# Reading the interface between a minibinder and WrbA

The starting design is a 71-residue minibinder with three helices. Its first two helices lie against a helix of the target, the multimeric flavodoxin WrbA from Bacillota, while the loop after them reaches neighbouring target loops. All the structures and binding effects described here are computed, and none has been measured in a laboratory.

Target sequence: MKKILVVVCCGNLNGNTDKLANSFIEGLLETGHEVKKVFLGNKDIKGCKGCGACQLNHHICAIRDDMQDLYPLVNECDTIVIASPLYFWSISAIAKSFIDRLYALSTNDKYPRKNSILLMTAGDNQDWTFDHSLSYYHILTEALGWNDLGSYLAGGCKGESGNHSIDEKNLGEVYNFGKKII

Starting binder sequence: GDEDFSRSDREALAFLRRIARRKNPRAAHRILEHFYEQLRRGEGGFGLQDPRAKAILRRLYLRAKRRAAAA

The predicted pose of the binder on its target:
Amino acid sequence: MKKILVVVCCGNLNGNTDKLANSFIEGLLETGHEVKKVFLGNKDIKGCKGCGACQLNHHICAIRDDMQDLYPLVNECDTIVIASPLYFWSISAIAKSFIDRLYALSTNDKYPRKNSILLMTAGDNQDWTFDHSLSYYHILTEALGWNDLGSYLAGGCKGESGNHSIDEKNLGEVYNFGKKII
Amino acid sequence: GDEDFSRSDREALAFLRRIARRKNPRAAHRILEHFYEQLRRGEGGFGLQDPRAKAILRRLYLRAKRRAAAA
């Protein structure tokens, strides 16, 4: 069984991305994994400044913000789930800040090995809607030496005046994906 | 009933009530424990707002715990 950190990278509790993550967690917990969830939307996490201080100070980032409390959780997990809405055809800004700050954990461009999973939501629903974000994610996992366990990408999540939440079909499918993580 | 809650709280409660009705009592307990612990800690990631909705989660968790102990 795995120790899984689920990082929800959106600004809205009970928003579509949070709902998707919760259904995934339901599946993970049914399979018996240990799961910790963090919601980034209420945290102050600045982007990496490229200052290099962490490389001279025992891999401790010099920026004193809420990311400092997340480093132990990242170090403890064997699997990291990035759950992000599609904002301007990419992962959210807070997701990117979190990822950039992982540089502090590197030694000579080598990172702690993890399994990884990507969960995304989008209002848009074209064949190409997630192409850029998937390409970024695959390059990221290759560069960090992470073992990609897969992704679930929920397009067409309407939150407009039609009173739509994320479709129950998406919630059912991501639940099943969570159950299949071995 | 739940019609008195915000849409956000109603949707969260519907998710939690479905979990509470699962046939496997140990699974229901483990999943509800996860969300109840997040609520108790005040850490983001499960966002029931209304105190009455929070109380419902606590009751669902405690009932699931009893069912799992009896199984």

The target helix presents Lys19, Asn22, Ile25, Glu26, Leu29 and Glu30. The binder covers its middle with Phe15, Ile19, Ile31, His34 and Phe35, and meets its charges with Glu11, Arg18 and Arg22. Each variant is compared with its parent, the best design up to that point.

## The second helix and the loop beyond it

The first variant combines A12T and H34T, and is predicted to bind much more weakly. In the parent, Ala12 of helix 1 only grazes target Asn14, whereas His34 of helix 2 rests against target Ile25, Leu29 and Val35. A short, branched threonine may be unable to cover that hydrophobic patch. However, the variant has no reliable modelled placement, and neither mutation is tested alone.

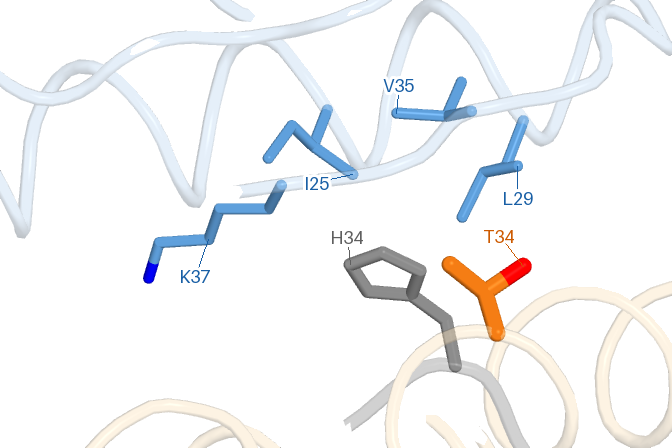
H34T beside target Ile25, Leu29, Val35 and Lys37, with the old side chain in gray, the new one in orange and target residues in blue. Each close-up shows one of several predicted models, with close polar atoms joined by dashes; the text goes by what most predictions agree on, which may be fewer bonds.

Pairing G44R with K65R has a negative predicted effect. Loop residue Gly44 scarcely meets target Leu13, Phe39 and Asn42, while arginine lies against all three. Position 65, in helix 3, makes no lasting contact with either side chain. Elsewhere, binder Ser8 gains a backbone hydrogen bond to target Asn14, and binder Arg7 loses one to the backbone of target Asn163. These contacts do not clearly explain the decline, but they show that added packing need not improve a design.

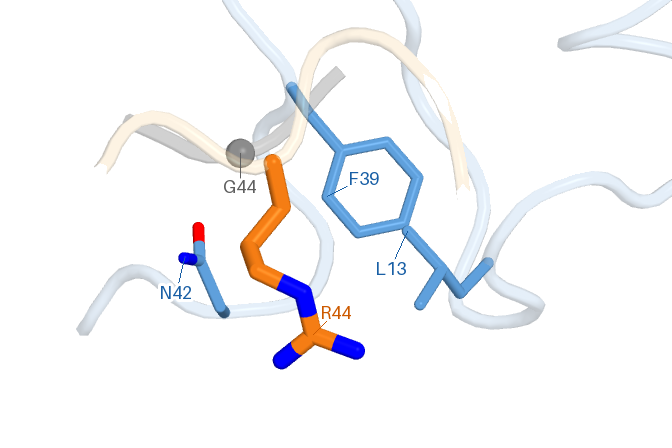
G44R with target Leu13, Phe39 and Asn42.

## Along the target helix

With R18Y, predicted binding is far weaker. Arg18 in helix 1 forms a salt bridge with target Glu26, and the tyrosine variant cannot be placed with confidence. Tyrosine has no positive charge to offer the carboxylate, so losing that pairing is a likely cause.

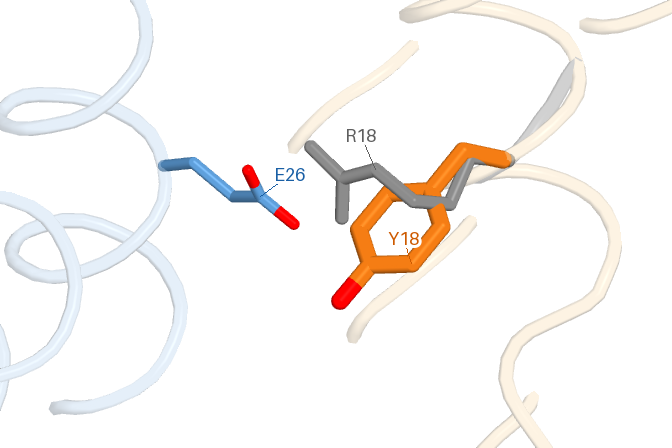
R18Y near target Glu26, with the variant laid onto the parent's pose.

F35L is predicted to bind much more weakly. The parent's Phe35, in helix 2, lies against target Asn22, and with leucine there is no dependable pose. Both residues are hydrophobic, which suggests that the size or flat face of the ring matters here.

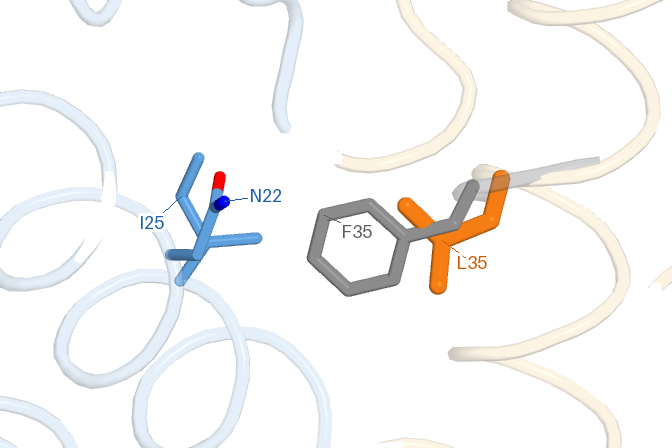
F35L near target Asn22 and Ile25, with the variant superimposed on the parent's pose.

The predicted effect of E11Y is negative. Glu11 in helix 1 lies along target Lys19, forms a salt bridge with it and hydrogen-bonds to target Ser165. Tyrosine touches target Asn14 and Lys19 but makes neither polar interaction. Packing seems a poor substitute for a negative charge beside this lysine.

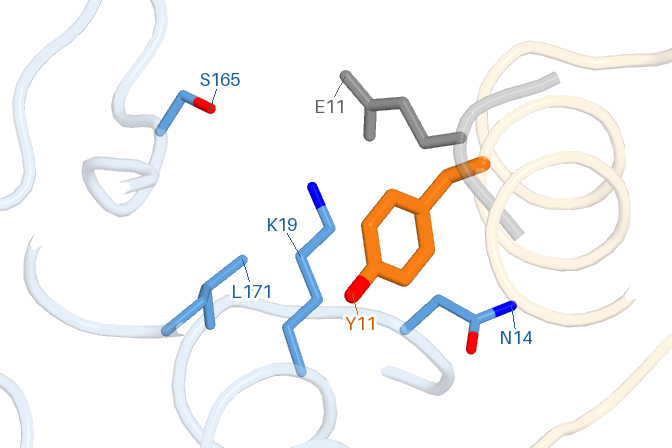
E11Y among target Asn14, Lys19, Ser165 and Leu171.

## The binder's loops

E43G has a large negative predicted effect. Loop residue Glu43 has no persistent target contact in the parent, and the variant yields no trustworthy pose, so contacts do not explain the result. One possibility is that another glycine makes this glycine-rich loop too flexible.

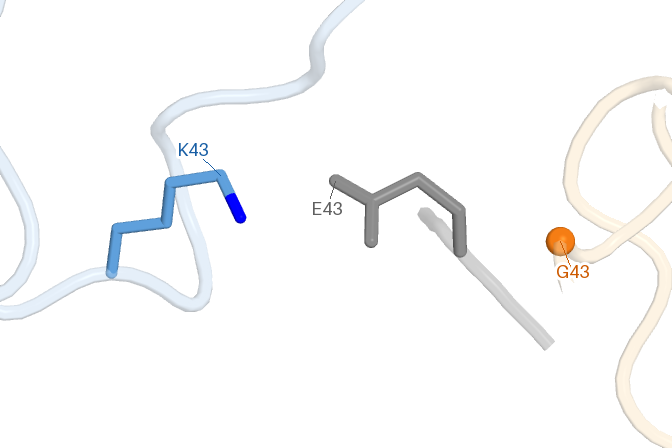
E43G with target Lys43.

R22K is predicted to bind more tightly, and becomes the parent. In the loop after helix 1, Arg22 forms salt bridges with target Glu26 and Glu30 and a hydrogen bond with target Tyr175. Lysine keeps all three and also packs against Glu26. Its slimmer end may fit this acidic site better while supplying the same charge.

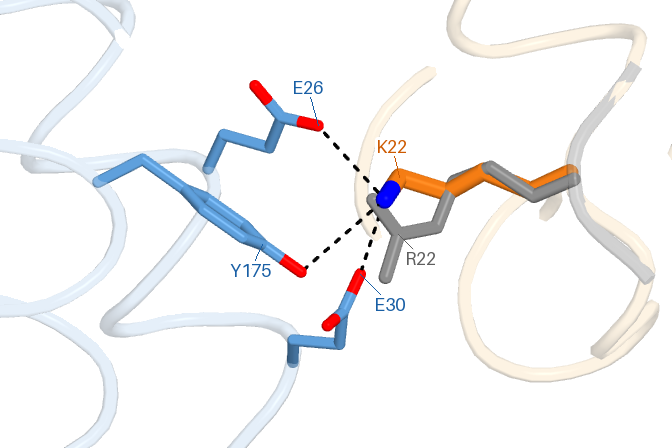
R22K with target Glu26, Glu30 and Tyr175.

For F46A the predicted effect is positive, and the mutation is carried forward. Loop residue Phe46 rests on target Asn22, whereas alanine only brushes Asn14 and Asn22. Binder Lys22 also loses its hydrogen bond to target Tyr175. The contacts therefore do not account for the gain, though the loop may settle more easily without the ring.

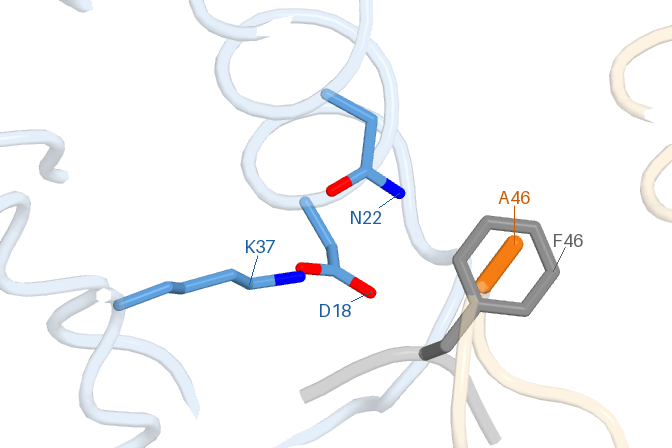
F46A near target Asp18, Asn22 and Lys37.

At the same position, A46I leaves predicted binding about the same, so alanine stays. Isoleucine restores packing against target Asn22 without evident benefit. Since both aliphatic residues are tolerated, the earlier gain may reflect removing phenylalanine more than any need for a tiny side chain.

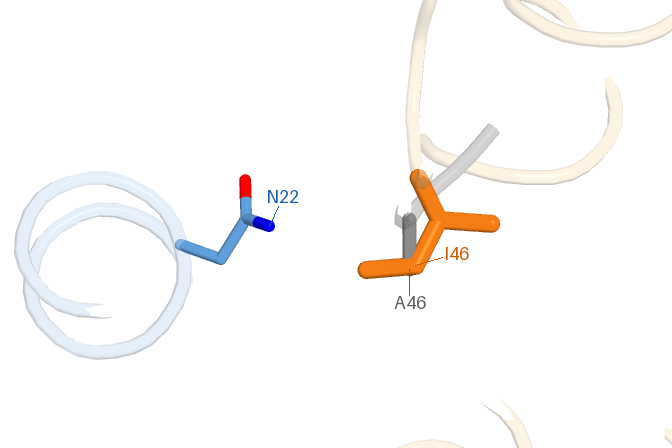
A46I beside target Asn22.

## Charges at either end of the target helix

E11D is essentially neutral for predicted binding and is not kept. Aspartate preserves the salt bridge that Glu11 makes with target Lys19, and also packs against that lysine. Taken with the tyrosine variant, this suggests that charge matters more than length at position 11.

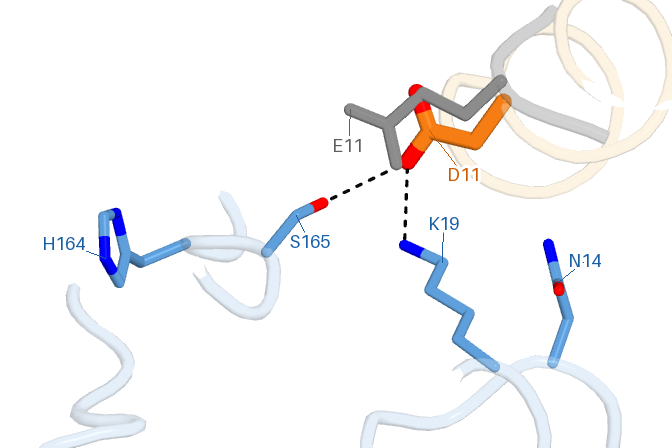
E11D with target Asn14, Lys19, His164 and Ser165.

The K22N variant is predicted to bind far more weakly. Lys22 packs against target Glu26 and Glu30 and forms salt bridges with both, while asparagine offers only a hydrogen bond to Glu30. Elsewhere, binder Phe15 gains packing on Glu26, and binder Glu43 loses a salt bridge that it makes with target Lys43 in the current parent. Lysine and arginine both fare better than asparagine, so this site probably needs a long, positive side chain.

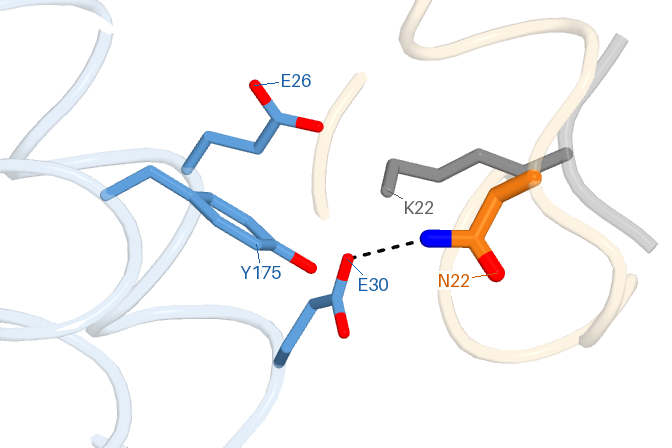
K22N with target Glu26, Glu30 and Tyr175.

## The faces and ends of the second helix

H29F makes little difference to predicted binding, and the parent stands. Neither histidine nor phenylalanine holds a contact with the target from this helix 2 position, which probably explains its tolerance.

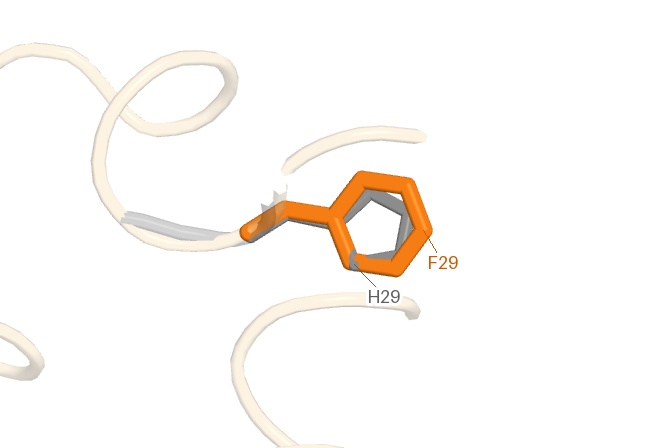
H29F, with no target residue close enough to be drawn.

Together, A27I and R41E have a positive predicted effect, and both pass into the parent. Ala27 hardly reaches target Glu30, but isoleucine packs against it. At the other end of helix 2, Arg41 has no regular partner, while glutamate forms a salt bridge with target Lys36.

Nearby, binder Gln38 trades a hydrogen bond to the backbone of target Lys37 for bonds to the side chains of Asn22 and Lys37, and the backbone of binder Glu43 also bonds to Lys37. Closer packing and better charge matching could each help, but their contributions cannot be separated.

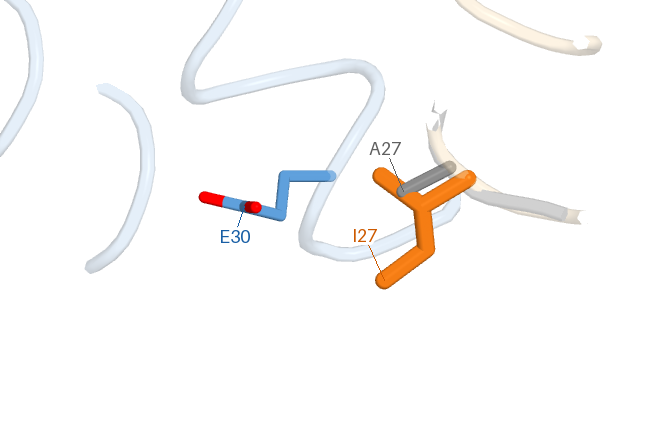
A27I beside target Glu30.

## The centre and the rim

F15M is predicted to bind more weakly. Phe15 in helix 1 spans target Asn22 and Glu26, whereas methionine maintains no contact. A rigid ring probably covers this stretch of helix better than a flexible chain can.

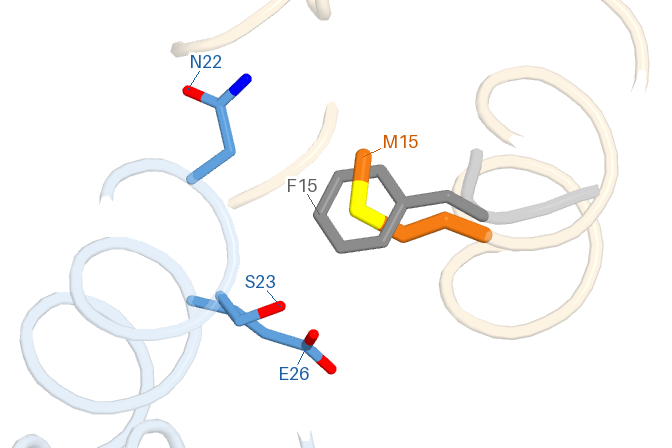
F15M with target Asn22, Ser23 and Glu26.

For Q49V, the predicted effect is negative. Loop residue Gln49 just grazes target Leu13, and valine has no lasting contact. Farther away, binder Ile31 loses its packing on target Glu26, and binder Gln38 loses its hydrogen bonds to target Asn22 and Lys37. The branched valine may act indirectly, altering the loop and the seating of helix 2.

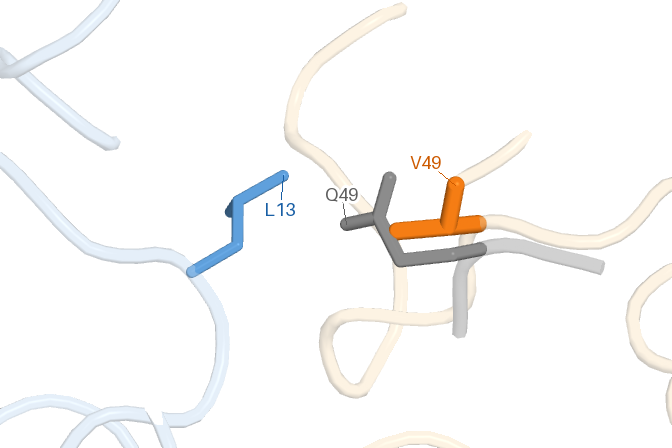
Q49V near target Leu13.

## What WrbA asks of a binder

The best design of the series carries R22K, A27I, R41E and F46A. It is predicted to bind much more tightly than the start, and its interface is modelled with confidence.

Final binder sequence: GDEDFSRSDREALAFLRRIARKKNPRIAHRILEHFYEQLREGEGGAGLQDPRAKAILRRLYLRAKRRAAAA

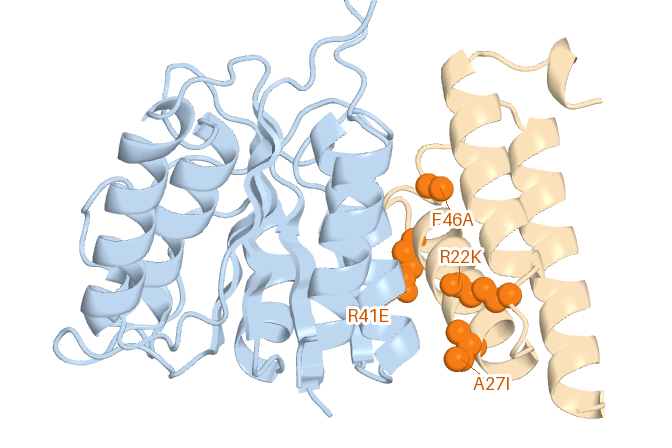
The final complex, with the target in pale blue, the binder in pale orange and side chains that differ from the start as orange spheres.

The predictions favor a binder that covers the target helix with rings and aliphatic side chains. Binder Phe15 and Phe35 lie over target Asn22, and binder Ile19, Ile27 and Ile31 cover the stretch from Glu26 to Glu30. Binder His34 sits on the target's Ile25, Leu29 and Val35 patch, with binder Gln38 supplying hydrogen bonds alongside.

Around this centre, they favor complementary charges: Arg18 and Lys22 facing the acidic site formed by target Glu26 and Glu30, and acidic residues at binder positions 11, 41 and 43 facing target Lys19, Lys36 and Lys43, respectively. The evidence for positions 27, 34 and 41 comes only from paired mutations.

Binder position 29 tolerates phenylalanine, while position 46 does better with alanine or isoleucine. The predictions argue against neutralizing the paired charges, replacing the central phenylalanines with leucine or methionine, and assuming that a loop residue such as Gln49 is free to change because it makes little contact.